Reading an antibody interface on a RelE/ParE family toxin

An arginine on one strand of the target faced acidic side chains of the starting antibody, with aromatic residues and more arginines nearby. The target was a bacterial RelE/ParE family toxin from a type II toxin-antitoxin system, and the binder was an antibody Fv. All structures and binding effects here were model predictions, and experiments might show something different.

Target sequence: MTQAWQVVFYELPSGRCPVAEFITAQSKSDQALILAELDELQAFGPFPRGNKLRPLRGRLWELRFRGSRCPYRFLFFRASERKIVVVHAFCKQSRKTPQRDLELALRRMREYLSRN

Starting heavy (HC) and light (LC) chains: VH: DVQLQESGPSLVKPSQTLSLTCSVTGDSFGRDQWSWIRKFPGNRLEYMGYVEGPEYKIYNPSLKSRISITRDTSKNQYYLDLNSVTTEDTATYYCANLYDYYWGQGTLVTVSA VL: DIVLTQSPATLSVTPGNSVSLSCRASQSISLDLHWYQQKSHESPRLLIKYASTLQSGIPSRFSGSGSGTDFTLSINSVETEDFGMYFCQQEYDNHFTFGGGTKLEIK

Computed backbone of the complex, before any changes:
Amino acid sequence: MTQAWQVVFYELPSGRCPVAEFITAQSKSDQALILAELDELQAFGPFPRGNKLRPLRGRLWELRFRGSRCPYRFLFFRASERKIVVVHAFCKQSRKTPQRDLELALRRMREYLSRN
Amino acid sequence: DVQLQESGPSLVKPSQTLSLTCSVTGDSFGRDQWSWIRKFPGNRLEYMGYVEGPEYKIYNPSLKSRISITRDTSKNQYYLDLNSVTTEDTATYYCANLYDYYWGQGTLVTVSA
Amino acid sequence: DIVLTQSPATLSVTPGNSVSLSCRASQSISLDLHWYQQKSHESPRLLIKYASTLQSGIPSRFSGSGSGTDFTLSINSVETEDFGMYFCQQEYDNHFTFGGGTKLEIK
């Protein structure tokens, strides 16, 4: 059976989707770039290809790429049924992932896994 | 649900390579993380390492020079090789998926002359 | 390595009484701690994930608490099927480790 990965965005219990909100706040050209990068993640899965994917901590991984003026980071984990759950997105302002962004992503991951 | 079954020799001589197979059956769709854990006499558990997807592997640093974990996707099998064993490697060996919390039944491997 | 120290090593209890098992981490691991039960000749069974979330199918007499370095598994009104080994395991980093275990036995 041929199986494809599915990129999904974490929704807060309220139904708000912070990753979608982040993407919508970017320029039209960067939105197109972001969607193309997420499509590539979905097509090839969460496996390293070049330097775009790196493990962070535990189950959490980072997709990274540069937009027009923003080095984007999309934090995600692999859930059951070939889902790639994107829990947080931000513009990186330092070389390492800020602790606050990491802890937010981990909190959202734990919350998601507690539901399921 | 998935079922995991360990197989391999129950007795291995010192200095040889311990080789075990984990066979996965049932609904393993989308489950790509597979771990090896061992339980020593005296009930201490040691996480040995895992594979995730085709290329990502993490090994316990204490075993890194001796351990290899590989996969055969076509057979839905995962393999543990532990080189240069000693009697201290006598343990019950488990394969597991620690993201979805499935464990095999375990297989006792004794390292003895 | 993140060392998990479980205490006591053995805990004797009369069925019907309540107990608490301790797991202490050598550094903060936030909420990234899981509790397993392993009975004789069985595989480990997950009881609690992420310090306090009860796994589906586990009786409500089991509960977990704690964060950072100090974690507790509580069993309210121990039943005879609860005797066996209990392990904590951290998922804070990719080099997972287990505690040394607590043996829960009949008094």

Numbering runs sequentially along each chain, and residues without an HC or LC label belong to the target. That strand arginine, R78, formed salt bridges with HC D32 and HC E52, while R59 lay against the third loops of both chains. The LC also reached the helical residues R110, L113 and S114. Each step was built on the current lead, initially the starting design, and compared with it.

Step 1 replaced I with V at HC position 58 and D with T at LC position 93. The isoleucine had no persistent target contact, and the aspartate only grazed R57 and G58. Grafting these onto the current lead left its predicted grip about the same. Neither new residue settled against the target, so little seemed to be at stake there. The pair was not kept.

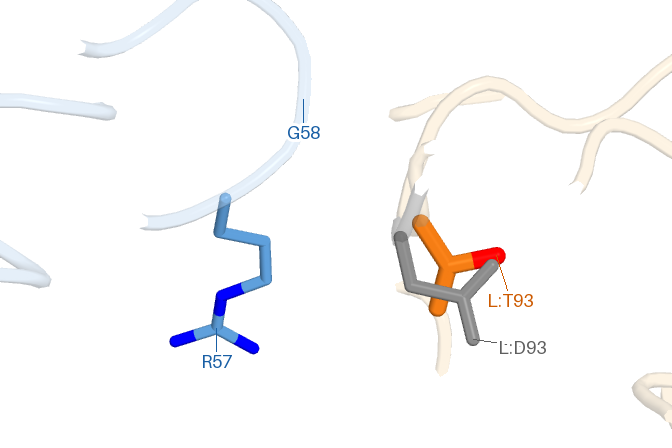
D to T at LC position 93 beside R57 and G58, with the old side chain gray, the new one orange and target residues blue. Throughout, dashed lines are the polar contacts of just the one model drawn; the description keeps to bonds found in a majority of the models.

Step 2 replaced Y with L at HC position 101 and Y with I at LC position 50. The first tyrosine had hydrogen-bonded to R59, and the second had rested against R110 and L113. The pair greatly weakened predicted binding and was dropped. The complex could not be modelled reliably. Aliphatic side chains lack both the hydroxyl and the flat ring of tyrosine, but either loss could have been responsible.

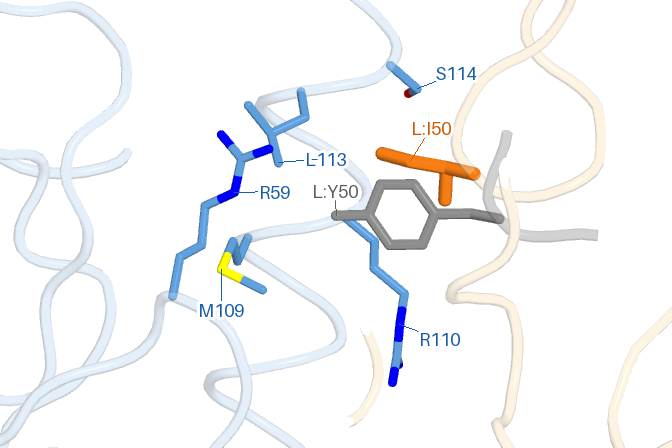
Y to I at LC position 50, with R59, R110 and L113.

Step 3 replaced D with K at HC position 32, in the first HC loop, where the aspartate had touched W5 and paired with R78. The prediction flagged a large affinity loss, and the lead stood. The lysine merely brushed F47, R78 and E81, although LC Y50 gained a hydrogen bond to R59. Putting a positive charge beside R78 probably turned attraction into repulsion.

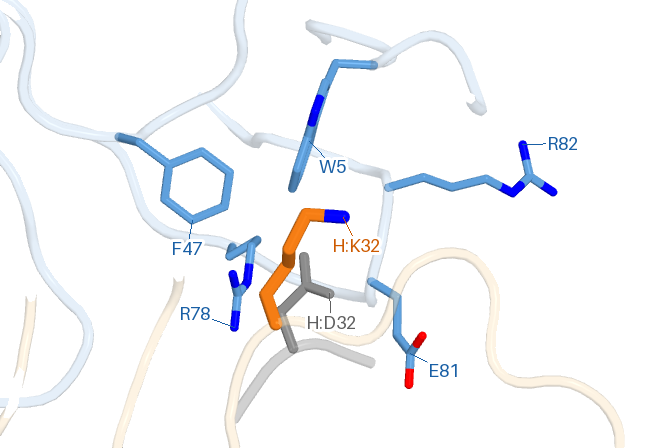
D to K at HC position 32, near W5, F47 and R78.

Step 4 replaced E with Y at HC position 52 and Y with F at HC position 99. The glutamate had paired with R78, and the tyrosine had lain against R59, bonding to it through the backbone. Adding both improved the predicted grip, and this became the current lead. HC Y52 packed against W61, while HC F99 kept the R59 contacts, which needed no hydroxyl. HC D100 now paired with R78 and LC Y50 bonded to R59, though LC T53 lost its bond to S114. The design may have gained aromatic packing while another acid took over at R78, but neither replacement was tested alone.

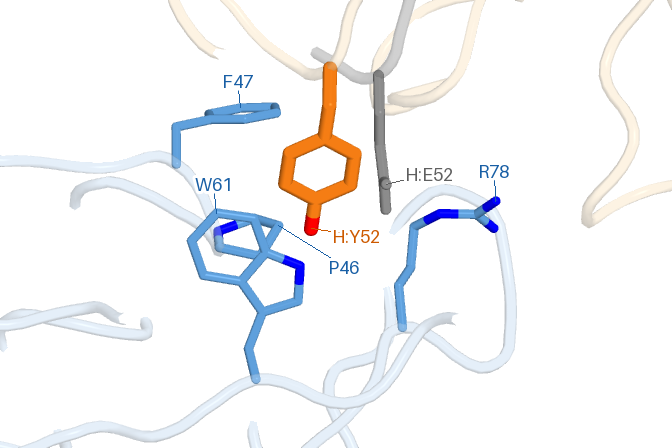
E to Y at HC position 52, with F47, W61 and R78.

Step 5 replaced F with Y at HC position 29, which had leaned on R82, and D with G at HC position 100, a partner of R78. These changes sharply weakened predicted binding and were set aside. No trustworthy pose emerged. Glycine removed a charge and may have loosened the third HC loop, though the added hydroxyl could also have contributed.

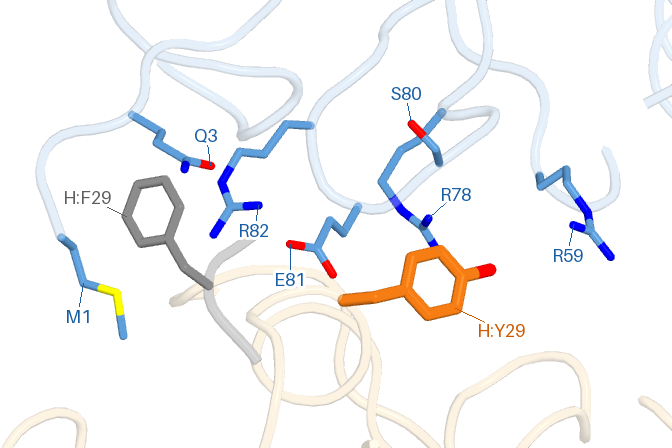
F to Y at HC position 29, laid onto the earlier design's pose near Q3, E81 and R82.

Step 6 replaced N with D at HC position 97, which had skimmed R78, and F with D at HC position 99, which had covered R59. The model flagged an affinity loss, so neither was retained. HC D97 found no lasting partner. HC D99 kept the backbone bond to R59 and paired with R78, but the ring packing vanished, as did the salt bridges from HC D32 and HC D100. The new acid apparently displaced existing partners instead of adding to them.

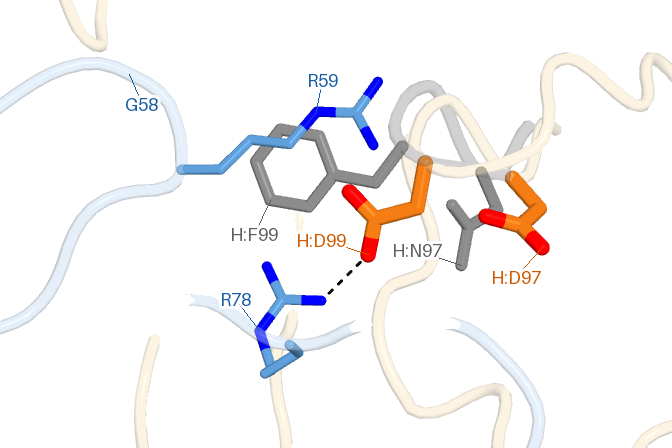
F to D at HC position 99 and N to D at HC position 97, with R59 and R78.

Step 7 replaced D with A at HC position 100, where the aspartate had paired with R78. On its own, this loosened the lead's predicted grip and was discarded. Alanine made no stable contact, and new packing by HC F29 against R78 and S80 did not compensate. This suggested that the carboxylate mattered, which also fitted the glycine result in step 5.

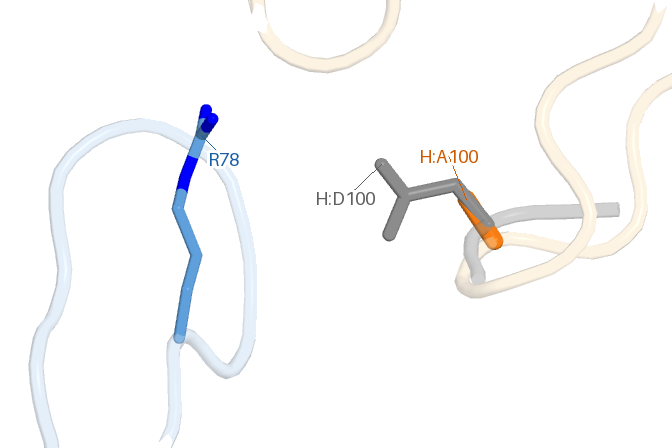
D to A at HC position 100, beside R78.

Step 8 replaced D with F at HC position 32, whose aspartate lay against F47 and paired with R78. Predicted binding weakened greatly, and the aspartate stayed. The phenylalanine packed against W5, P46, F47 and R78, yet could form no salt bridge. Broader contact seemed a poor substitute for the charge.

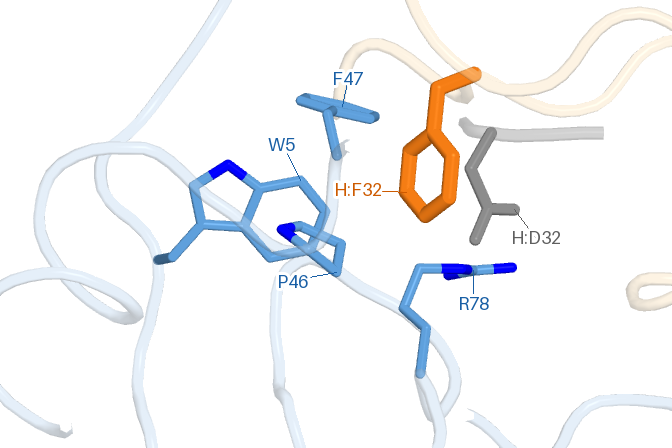
D to F at HC position 32, among W5, P46, F47 and R78.

Step 9 replaced D with N at HC position 32 and P with S at HC position 54. Both old residues had touched F47, and the aspartate had also held R78. The pair was flagged for a predicted affinity loss and left behind. Asparagine still met F47 but no longer engaged R78, while serine had no regular contact. An amide of similar shape lacks the charge, a plausible cause, though the lost proline packing could have counted too.

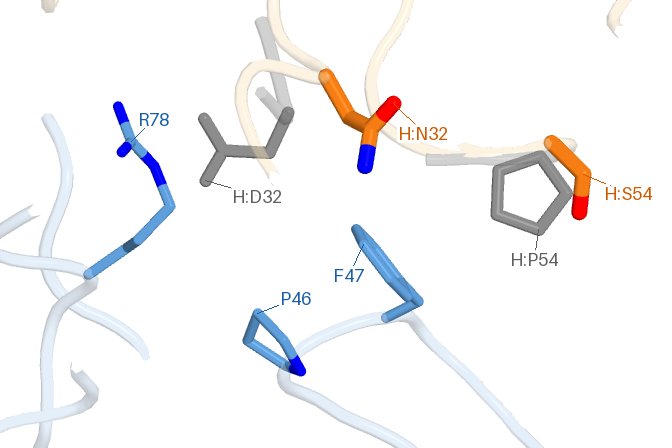
D to N at HC position 32 and P to S at HC position 54, with F47 and R78.

Step 10 replaced G with V at HC position 30, lightly touching W5 and R78, and F with R at HC position 99, against R59. Together they loosened the predicted grip severely and were rejected. Valine made no sustained contact. The arginine kept the backbone bond to R59 and bonded to the R78 backbone, but put its charge close to both target arginines. LC K49 and LC N94 also lost hydrogen bonds. Repulsion was a likely cause, though the valine's share was unknown.

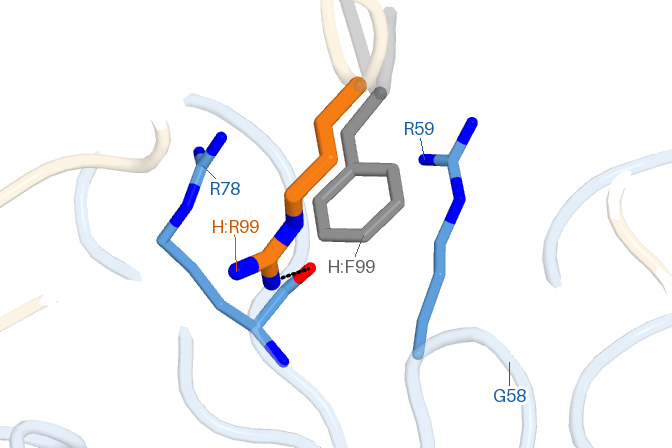
F to R at HC position 99, with G58, R59 and R78.

Step 11 replaced Y with D at HC position 52, which had packed against W61, and Y with L at HC position 101, which had bonded to R59. The combination weakened predicted binding by a wide margin, leaving the lead in place. Leucine found no partner. HC D52 paired with R78, but HC D32 switched to R82 and HC D100 lost its salt bridge. As in step 6, acids seemed to compete for R78, and here the tyrosine contacts were lost as well.

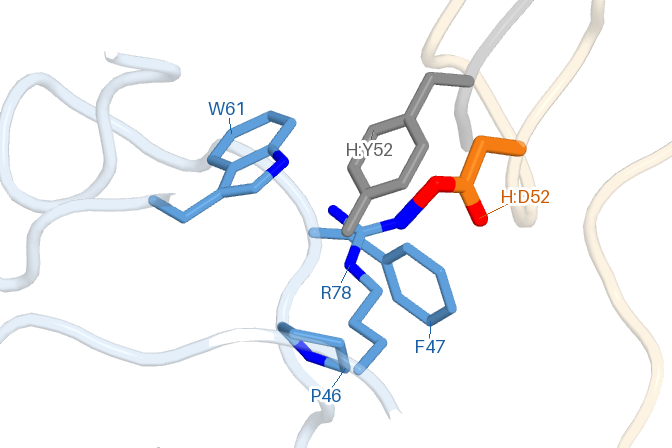
Y to D at HC position 52, near F47, W61 and R78.

Step 12 replaced F with D at HC position 29, against R82, and D with Y at HC position 32, against F47 and R78. The prediction pointed to an affinity loss, and the pair was dropped. HC D29 hydrogen-bonded to the E81 backbone, and HC Y32 touched only F47. Losing the salt bridge to R78 could explain this, leaving the merit of HC D29 unclear.

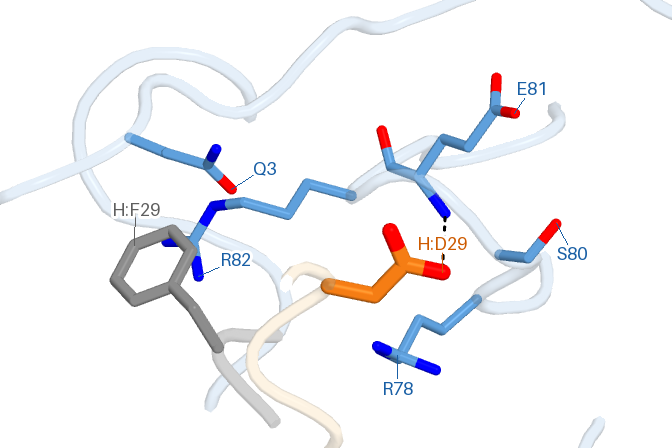
F to D at HC position 29, with the old binder laid onto the new pose near E81 and R82.

Step 13 replaced D with N at HC position 27 and D with E at HC position 32, the salt-bridge partners of R82 and R78 respectively. Grafting them on loosened the predicted grip, so both aspartates remained. HC N27 bonded to E81 instead. HC E32 met F47 but, despite its charge, did not pair with R78. Side-chain length therefore seemed to matter, although the lost R82 pairing may have shared the blame.

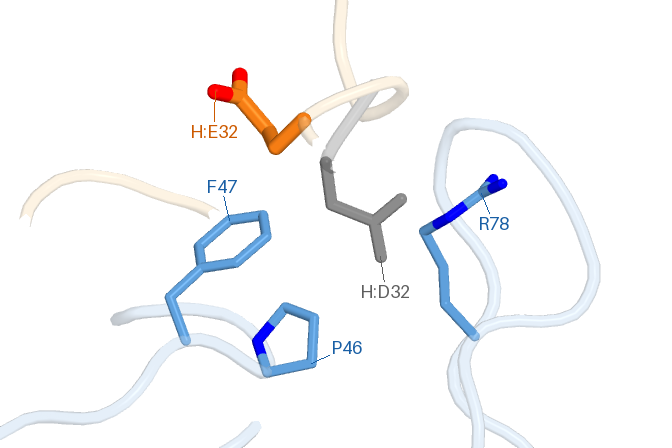
D to E at HC position 32, with P46, F47 and R78.

Step 14 replaced D with P at HC position 32, the partner of R78, and D with T at LC position 93, at the fringe of R57 and G58. These weakened predicted binding and were not kept. Proline packed against F47 and R78 without a salt bridge, threonine grazed R57, and LC K49 lost its bond to L113. Since the threonine had seemed harmless in step 1, the proline was the likelier cause.

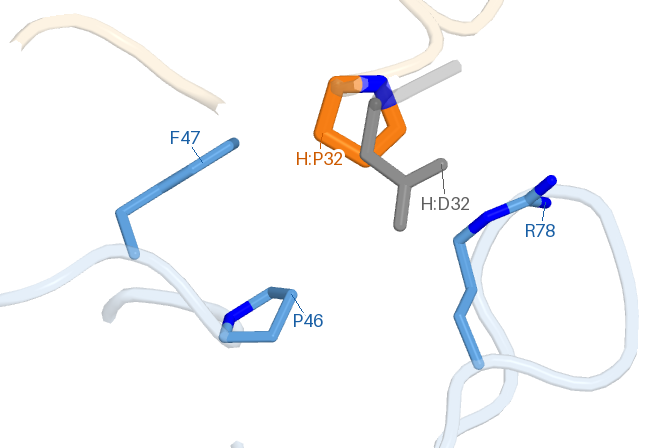
D to P at HC position 32, beside F47 and R78.

Step 15 replaced N with L at position 94 in the third LC loop, where the asparagine had bonded to the G58 backbone. The model flagged an affinity gain, making this the current lead. Leucine packed against P55 and R57, and LC Y92 formed a backbone-to-backbone bond with G58, though LC S30 lost its bond to R110. A proline ring and an arginine's carbon stalk offer nonpolar surface, which leucine probably covered while its neighbour satisfied G58.

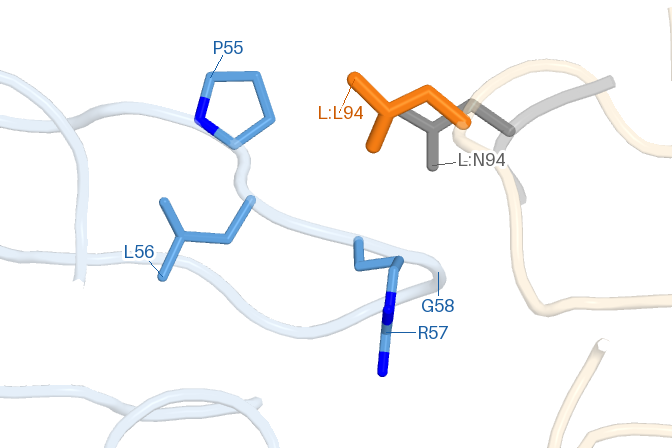
N to L at LC position 94, with P55, R57 and G58.

Step 16 replaced F with D at HC position 29, then resting on Q3, W5 and R82, and P with A at HC position 54, against F47. The pair tightened the predicted grip and was carried forward. HC D29 hydrogen-bonded to W5, touched F47 and paired with R82, while alanine just brushed P48. HC R31 and HC Y52 gained packing on F47, and HC R31 bonded to the F44 backbone. HC G30 lost a bond to R78. Unlike in step 12, HC D32 was present to hold R78, which may have let the new acid engage R82. The alanine's contribution could not be separated.

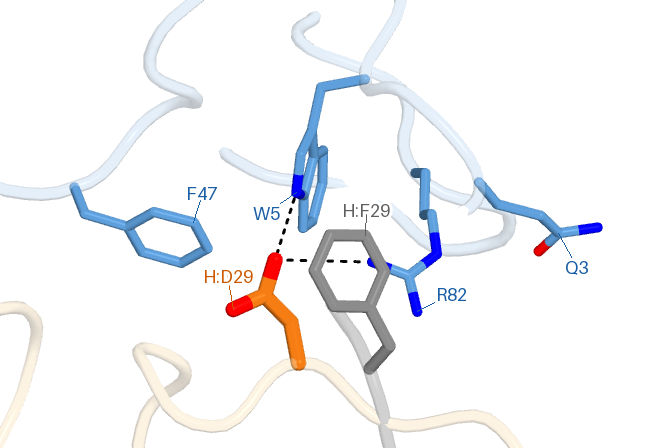
F to D at HC position 29, among Q3, W5, F47 and R82.

Step 17 replaced D with G at HC position 32, paired with R78, and G with M at HC position 53, in slight contact with F47 and P48. Predicted binding weakened, and the lead was unchanged. Glycine scarcely reached R78, while methionine packed against P46, W61, F76 and R78. The pose shifted, bringing HC R31 near the like charge of R59 and breaking contacts of HC D27 with R82 and HC D29 with W5 and F47. Either the missing acid or the added bulk could have moved it.

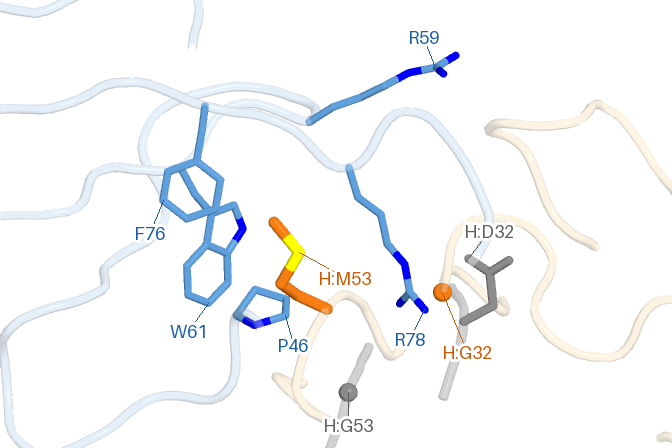
G to M at HC position 53 and D to G at HC position 32, with the old binder laid onto the new pose near W61, F76 and R78.

Step 18 replaced G with S at HC position 53, near F47 and P48, and Y with D at LC position 92. The tyrosine had packed against and hydrogen-bonded to R57, and had bonded to G58 through its backbone. The prediction flagged a large affinity loss, and neither was adopted. Serine touched F47, and aspartate paired with R57 but lost the packing and the G58 bond. The HC D27 and HC D29 contacts broken in step 17 disappeared again. A salt bridge may have been a poor trade for the ring, or a side chain at HC position 53 may have disturbed the first HC loop.

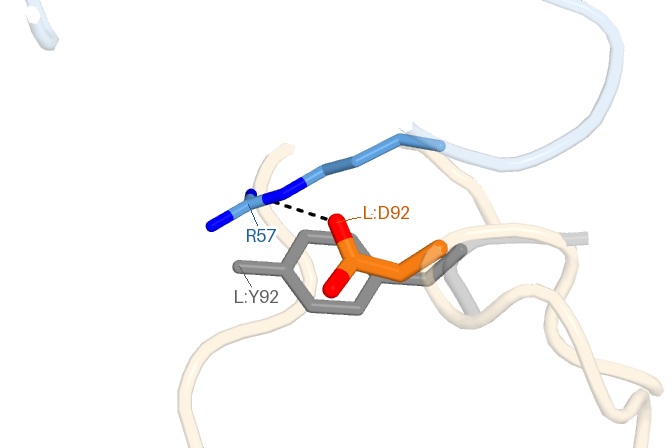
Y to D at LC position 92, beside R57.

The best design overall came from step 16, with a confidently modelled interface and far better predicted binding than the start. It carried HC D29, HC Y52, HC A54, HC F99 and LC L94.

Final sequences: VH: DVQLQESGPSLVKPSQTLSLTCSVTGDSDGRDQWSWIRKFPGNRLEYMGYVYGAEYKIYNPSLKSRISITRDTSKNQYYLDLNSVTTEDTATYYCANLFDYYWGQGTLVTVSA VL: DIVLTQSPATLSVTPGNSVSLSCRASQSISLDLHWYQQKSHESPRLLIKYASTLQSGIPSRFSGSGSGTDFTLSINSVETEDFGMYFCQQEYDLHFTFGGGTKLEIK

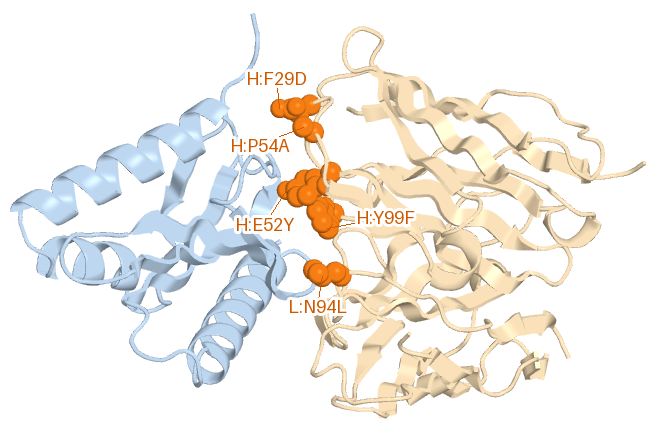
The whole final complex, with the target pale blue, the binder pale orange and side chains that differ from the start as orange spheres.

The predictions favored a binder that met this target's arginines with precisely placed acids. Aspartates at HC positions 32 and 100 held R78, and every design that changed either fared worse. In the best design, HC D27 and HC D29 met R82, LC E91 met R59, and LC D32 met R110, although those LC acids were never varied.

Around these charges, the predictions favored rings and nonpolar surface: HC Y52 against F47 and W61, HC F99 and HC Y101 at R59, LC Y92 at R57, LC Y50 along the helix, and leucine at LC position 94 over P55 and R57. The rings were only changed in pairs of replacements, so their individual worth was less certain. The predictions argued against positive charge near R78 and R59, extra acids competing for R78, and trading the aspartate at HC position 32 for bulk. More tentatively, they favored keeping glycine at HC position 53.